Designing a minibinder against BH1746

The surface covered by this binder on BH1746, a protein from Bacillaceae, combines two kinds of chemistry. Its helices expose a patch of hydrophobic side chains, while nearby loops present serines, asparagines and many charged groups.

Target sequence: MKLIATDMDGTLLNDERKISKENAEAIKAAQQDGIHVVVATGRDFKEASMPLKEAGLTCPILCVNGAEERSANGELIHAVSLAKNEALTILDILTAADVYFEVYTNRGAFTDDYEKGLEIVIDVLQSAGSDDSYEKMREIAKHRFESGAVQLTEDYTKLIDSTAVYKFLAFSRDETKRQAAKDDLEKKDVFSVSASASDNLEITHWQAQKGIALRRLAERLGINSDDVMAIGDNLNDVSMLKYAGTAVAMENGEAEVKQLADFVTASNEDNGVAKAINKWLK

The starting design was a 68-residue minibinder with three helices: RKSIRYMSNKEKRDYMYSFVEEVFEDKRNGESEKVAKGKIDFMLEYLIDENLLDAAYIVQDAVQEFSQ

Predicted complex (target, then binder):
């Protein structure tokens, strides 16, 4: 075995969001034996690096679900954001479908439609049965803009040209509009299109996956997948578990993840990562 | 517990559905409609304040499903 990839939340981190002494010691021992250890996480680099620093660990990080690779020293190695022409294509498709959307960038989230931005928040509050007055719901909606959680842009083309675009989030109650947009986006065969709820779409670069980023790292190191162990707990770990020659699920993990894995280690509260590493090395 | 922000879409859906299911179960066990709506409102306002609008829409889906 030459490479170990571990998820963070629900895997390397305990419920206090810290790396245990046992997990840290197992990682350091593997590194001392010449084994590469990489963290693969949905966290951005800043949030991923903090628990590692606190535990005295230096590891490469596949952050933002594989959209960004950082070296052990924090240097940017690879990034997968939507290319400008790809972002413009998504913009055109969503605009043509008449679907409200927000563009997520390295400078934050943007929309050009303040009124609709208020309406979608009020709509979700009302549809979920909120007893808040209309004026309170309106104040909640305005707070997103006032706090800067979503920002206004007058020109999407300038925004896309001047930023790194990570994703679009689209919202519409109109199933016909959502399906038309989804069909057009999927025909391009270069986007990942998903939904967490019936009324939304999320559009990202297809290469922003933990398994794709792990394969790229392993290939750059000259490491075959047979010599890779991956440890995870949830569905965003499935791509790296399928890639790795040894797939390990956490005891606290999803049933589907456990069924995919070669074995199940202890929970994130019981040093499961350390136990998996120690089992593999013996 | 794992931060909602870092949950996958399925994790968010499962988490929010479990939350709403508990609210409806508590209501079936005698908790008032007012308290049940208060719990939903608190979660929605939290999610909106955290810029987790996708999760807020999952709560909406769950409320509609468990209301049937």
């Amino acid at each position: 075995m030459k490479l170990i990839a571990t998820d963070m939340d629900g895997t390397l981190l305990n419920d206090e969001r810290k790396i245990s002494k046992e997990n840290a010691e197992a990682i350091k021992a593997a590194q001392q034996d010449g084994i590469h250890v990489v963290v693969a996480t949905g966290r951005d680099f800043k949030e991923a690096s903090m628990p590692l620093k606190e535990a005295g660990l230096t590891c490469p990080i596949l952050c933002v679900n594989g959209a960004e690779e950082r070296s052990a020293n924090g240097e940017l190695i690879h990034a997968v954001s939507l290319a400008k022409n790809e972002a413009l294509t998504i913009l055109d498709i969503l605009t043509a479908a008449d679907v409200y959307f927000e563009v997520y960038t390295n400078r934050g989230a943007f929309t050009d439609d303040y009124e609709k931005g208020l309406e979608i928040v009020i709509d979700v509050l009302q549809s979920a049965g909120s007893d808040d007055s209309y004026e309170k719901m309106r104040e909640i909606a305005k707070h997103r803009f006032e706090s800067g959680a979503v920002q206004l842009t007058e020109d999407y083309t300038k925004l896309i040209d001047s930023t790194a675009v990570y994703k679009f989030l689209a919202f519409s109650r109109d199933e016909t509009k959502r399906q038309a947009a989804k069909d057009d986006l999927e025909k391009k065969d270069v986007f990942s299109v998903s939904a967490s709820a019936s009324d939304n779409l999320e559009i990202t670069h297809w290469q922003a996956q933990k398994g794709i980023a792990l394969r790229r790292l392993a290939e750059r190191l000259g490491i075959n997948s047979d010599d890779v162990m991956a440890i995870g707990d949830n569905l965003n770990d499935v791509s790296m578990l399928k890639y790795a020659g040894t797939a390990v699920a956490m005891e606290n993990g999803e049933a589907e993840v456990k069924q995919l894995a070669d074995f199940v280690t202890a929970s994130n509260e019981d040093n499961g990562v350390a136990k998996a590493i120690n089992k593999w090395l013996k | 517990r794992k931060s909602i922000r870092y949950m996958s879409n399925k994790e968010k859906r499962d988490y929010m559905y479990s939350f709403v299911e508990e609210v409806f179960e508590d209501k079936r066990n005698g908790e008032s409609e007012k308290v049940a709506k208060g719990k939903i409102d608190f979660m929605l306002e939290y999610l909106i304040d955290e810029n987790l609008l996708d999760a807020a829409y999952i709560v909406q889906d769950a409320v509609q499903e468990f209301s049937q």

Every structure and outcome here was computed, so the verdicts reflect predicted interfaces and not measured affinities. A script made each variant from the best design so far, called the incumbent, and the two were then compared.

Variant 1. The edits L53→V/A56→V/Y57→L changed the binder's third helix. L53 had rested against target I120, V121 and F171, and A56 against V124. Y57 had touched target V124, F171 and D199 and hydrogen-bonded to the backbone of I120. The calculation disfavored the variant, leaving the starting design as incumbent. No reliable binding arrangement emerged. Loss of the tyrosine ring and the addition of valines, which suit helices less well, were both plausible causes.

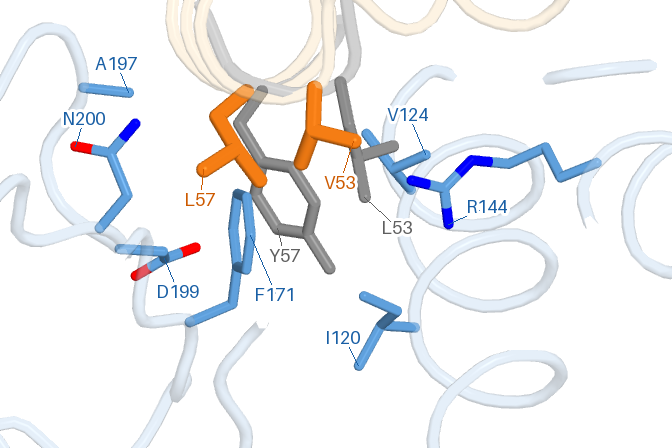
Y57→L and L53→V, laid onto the earlier design's pose near target I120, V124, F171 and D199, with old side chains gray, new ones orange and target residues blue. Only one of the repeated predictions is pictured each time, with dashes for its possible hydrogen bonds; the text follows the consensus of the predictions, so the two can differ.

Variant 2. I48→G/V63→M altered the second and third helices. Binder I48 had nestled among target V121, L125, I140 and R144, while V63 had touched A128. The modelled interaction got weaker, and both edits were dropped. This variant could not be placed on the target with confidence. Glycine probably left the hydrophobic patch unfilled and loosened the helix, although the methionine may also have contributed.

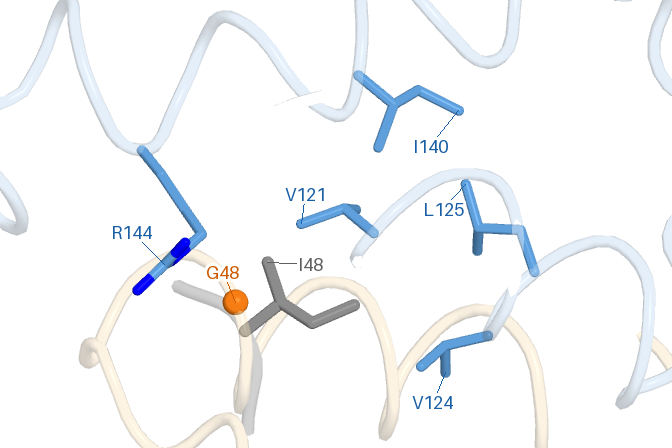
I48→G beside target V121, L125, I140 and R144.

Variant 3. D41→Q replaced an aspartate in the second helix that had hydrogen-bonded to target S130 and the backbone of D131, close to the negative charge of D132. The calculation favored the edit, making this the incumbent. Q41 hydrogen-bonded to both S130 and D132. A neutral amide probably relieved repulsion from this acidic loop while reaching far enough to donate a hydrogen bond to it.

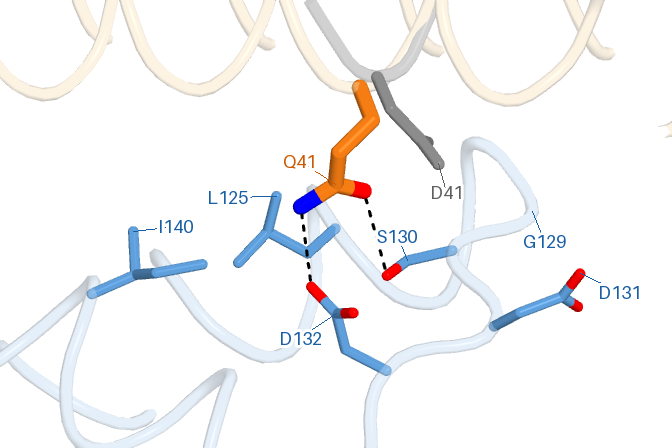
D41→Q beside target S130, D131 and D132.

Variant 4. A56→V was tried alone, at the third-helix alanine that lay against target V124. The result was a weaker modelled interaction, so alanine stayed. With no dependable pose, the new contacts were unknown, but a branched side chain may have crowded a closely fitting spot. This edit could have accounted for the first variant's result, though that did not show its companions to be harmless.

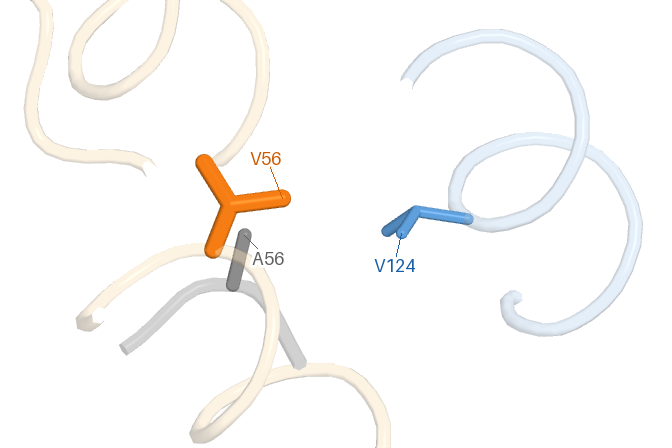
A56→V opposite target V124.

Variant 5. R1→G/Q41→N/N51→G shortened three binder side chains. R1 had only grazed target D15, Q41 had hydrogen-bonded to S130 and D132, and the loop residue N51 had hydrogen-bonded to R144 and the backbone of A149. The combination was disfavored and discarded. G1 found no consistent partner, N41 merely touched S130, and G51 brushed Y104, R144 and A149. Elsewhere, binder L53 gained contact with target R144, while K37 lost its salt bridge to D131. The missing hydrogen bonds at positions 41 and 51 were a likely cost, but their effects could not be separated.

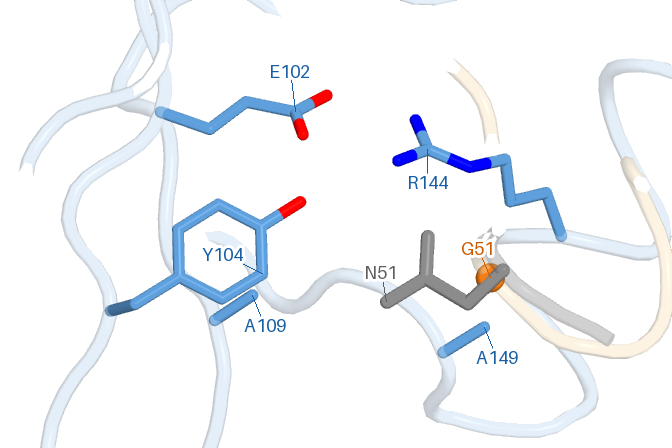
N51→G near target Y104, R144 and A149.

Variant 6. R1→G/S3→P/D49→N edited the binder's N-terminal loop and second helix. R1 had made glancing contact with target D15, as had S3 with D9 and R17, while D49 had hydrogen-bonded to H143. The modelled interaction got stronger, and all three edits were carried forward. The backbone of G1 hydrogen-bonded to target R17 and the backbone of D15, and P3 settled against R17. N49 only skimmed H143 and A149. Binder N9 also gained a hydrogen bond to the backbone of target A195, and K10 left L235. Proline may have steadied the terminus, since G1 had found no lasting partner in variant 5, but no edit was tested alone.

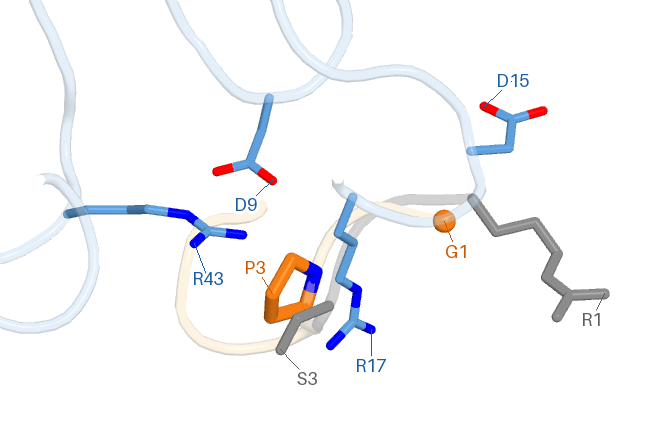
R1→G and S3→P near target D9, D15 and R17.

Variant 7. Next came S8→Q/N9→I/K37→R. Binder S8 had hydrogen-bonded to target N234, N9 had bonded to the backbone of A195 and touched S196, and K37 had formed a salt bridge with D131. The modelled interaction was about the same, and the incumbent stood. Q8 lay against N234 and N236, I9 still touched S196, and R37 preserved the salt bridge. Either the lost hydrogen bonds mattered little or the edits offset one another.

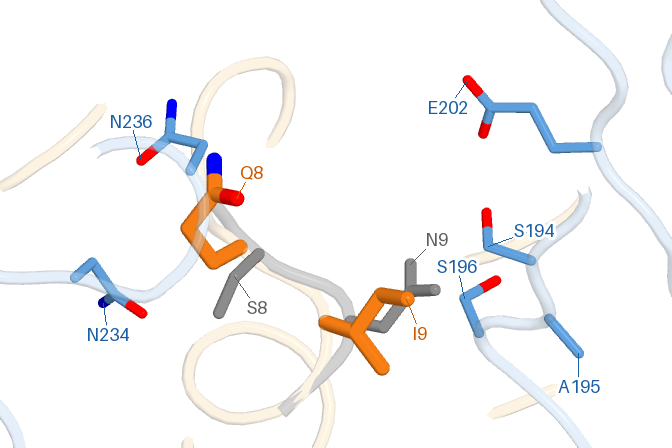
N9→I and S8→Q near target A195, S196, N234 and N236.

Variant 8. S8→H/E11→H placed histidines around the start of the first helix. Both original residues had hydrogen-bonded to target N234, and E11 had sat near the acidic D233 and E254. The calculation disfavored the pair, and neither was kept. H11 retained the bond to N234, whereas H8 rested on L235 and N236. Among several shifts elsewhere, binder K10 lost its salt bridge to target E254. The rings may have disturbed the local fit enough to outweigh any relief from repulsion.

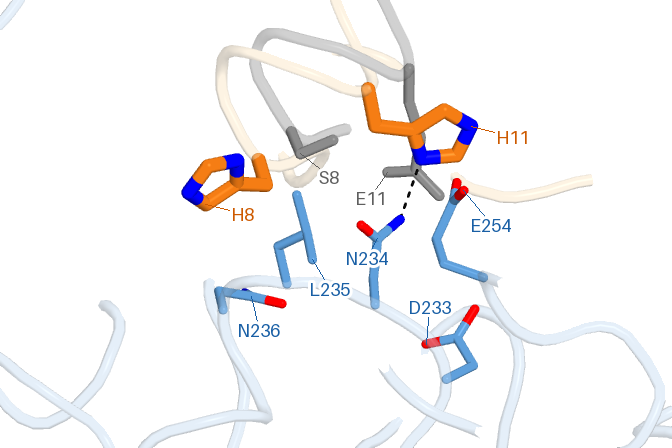
E11→H and S8→H beside target D233, N234, L235 and E254.

Variant 9. Q60→F exchanged a third-helix glutamine that had touched target S127 and hydrogen-bonded to R173 and D199. The modelled interaction became far weaker, and the incumbent kept its glutamine. F60 leaned against S127 and R173, but its ring could not replace those hydrogen bonds. It probably covered polar groups without giving them a partner.

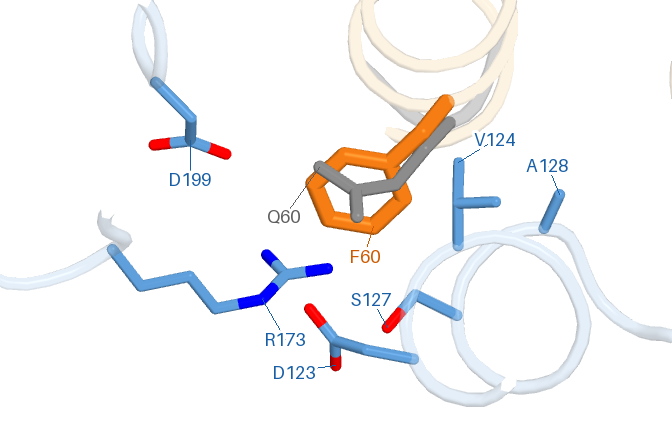
Q60→F among target S127, R173 and D199.

Variant 10. K10→I changed the first-helix lysine that had formed a salt bridge with target E254. The calculation found little difference, so the edit was not adopted. I10 touched target L235 instead, while binder K2 lost its salt bridge to D233 and N9 its bond to A195. The new hydrophobic contact may have roughly balanced the polar losses.

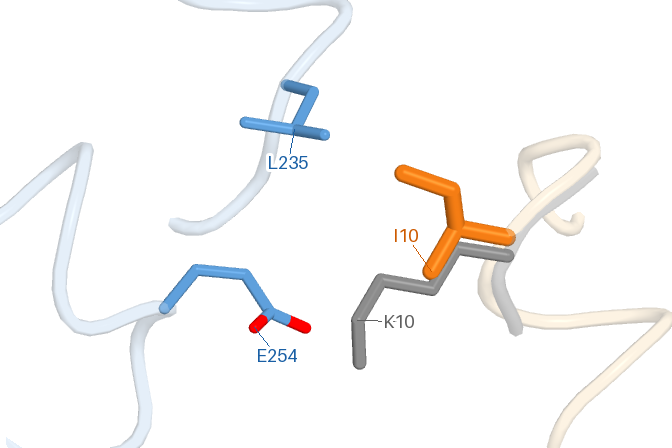
K10→I beside target L235 and E254.

Variant 11. D54→E lengthened an acidic side chain in the third helix that had only brushed target F171, S196, A197 and N200. This left the modelled interaction essentially unchanged and the incumbent in place. E54 grazed the same residues, plus L169. Apparently neither acid engaged the target closely enough for its length to matter.

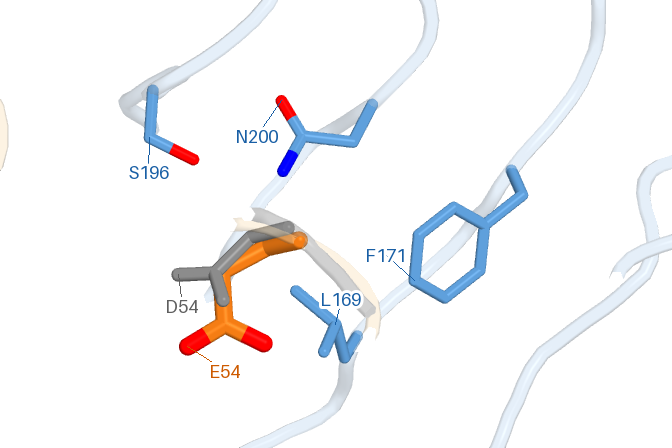
D54→E near target L169, F171, S196 and N200.

Variant 12. Y6→N replaced a tyrosine in the N-terminal loop that had lain across target G42, R43 and E47, with a hydrogen bond to E47. The variant was disfavored by the calculation and set aside. N6 touched only R43, and nearby binder residues G1, K2 and N9 lost polar contacts, although N9 gained one with target S194. The ring probably both covered this surface and helped position the loop.

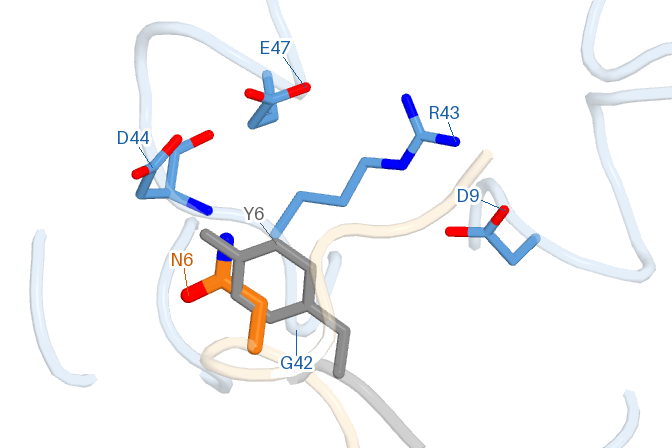
Y6→N beside target G42, R43 and E47.

Variant 13. S18→A/Q60→R paired edits in the first and third helices. S18 had made no lasting contact with the target, while Q60 had touched S127 and hydrogen-bonded to R173 and D199. The modelled interaction got far stronger, and the variant became the incumbent. R60 formed a salt bridge with target D199, hydrogen-bonded to S127 and S198, and lay along V124, S127 and A128. Binder Y57 gained packing against target I120, and Q64 a hydrogen bond to the backbone of S127. Arginine's long stem and charged tip seemed to suit this site in a way phenylalanine had not, despite the nearby positive charge of target R173. A18 still had no steady partner, though it may have helped by stabilizing its helix.

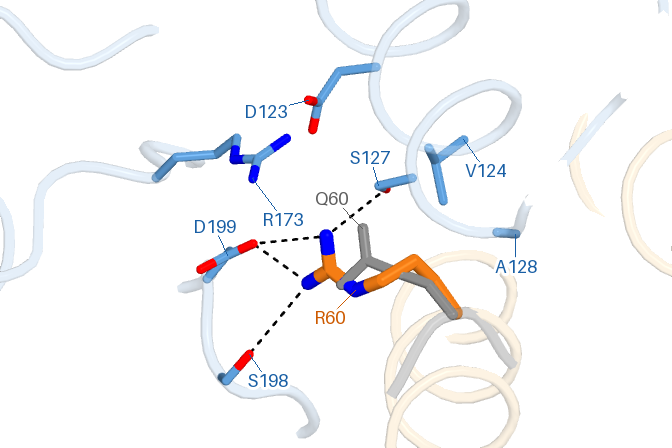
Q60→R among target V124, S127, R173, S198 and D199.

Variant 14. I48→F put an aromatic ring where the binder's isoleucine had met target V121, L125, I140 and R144. The calculation disfavored it, and isoleucine was retained. F48 kept those neighbors and also reached V124. However, binder A56 lost contact with V124, and Y57 lost its hydrogen bonds to target D123 and the backbone of I120. The larger side chain probably nudged the third helix out of position.

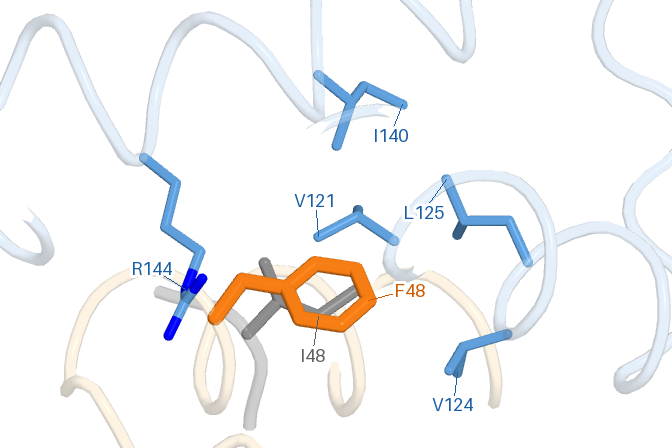
I48→F against target V121, V124, L125, I140 and R144.

The best design overall was variant 13, which carried R1→G/S3→P/S18→A/D41→Q/D49→N/Q60→R. Its interface was confidently predicted, and its modelled interaction was far stronger than that of the starting design.

Final sequence: GKPIRYMSNKEKRDYMYAFVEEVFEDKRNGESEKVAKGKIQFMLEYLINENLLDAAYIVRDAVQEFSQ

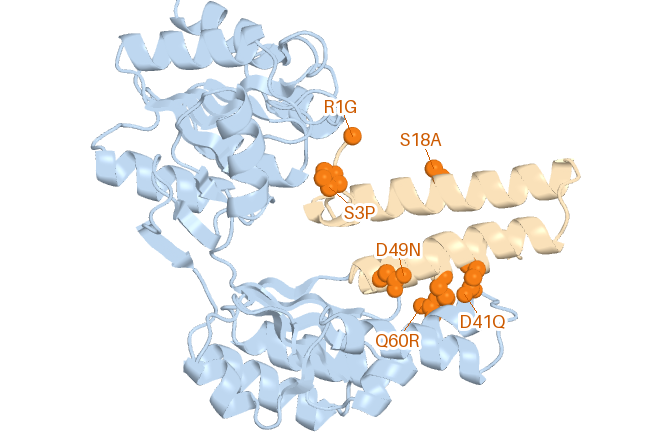
The whole final complex, with the target pale blue, the binder pale orange and the side chains that differ from the start as orange spheres.

For this target, the predictions favor a closely fitted hydrophobic center, with binder I48, L53, A56 and Y57 covering the patch around target I120, V121, V124, L125 and F171. They prefer a medium-sized aliphatic side chain at position 48 and a small one at 56. The case for keeping L53 and Y57 rests on their contacts and on one combined variant.

Around that center, the favored designs have arginine at binder position 60 facing target D199, glutamine at 41 reaching the acidic loop, and tyrosine at 6. Combined edits also point to hydrogen-bonding asparagine at 51, and to glycine at 1 with proline at 3. Positions 10 and 54 appear more tolerant. The calculations argue against extra bulk at 48 or 56, a nonpolar ring at 60, paired histidines at 8 and 11, and shortening side chains that already fit the target closely.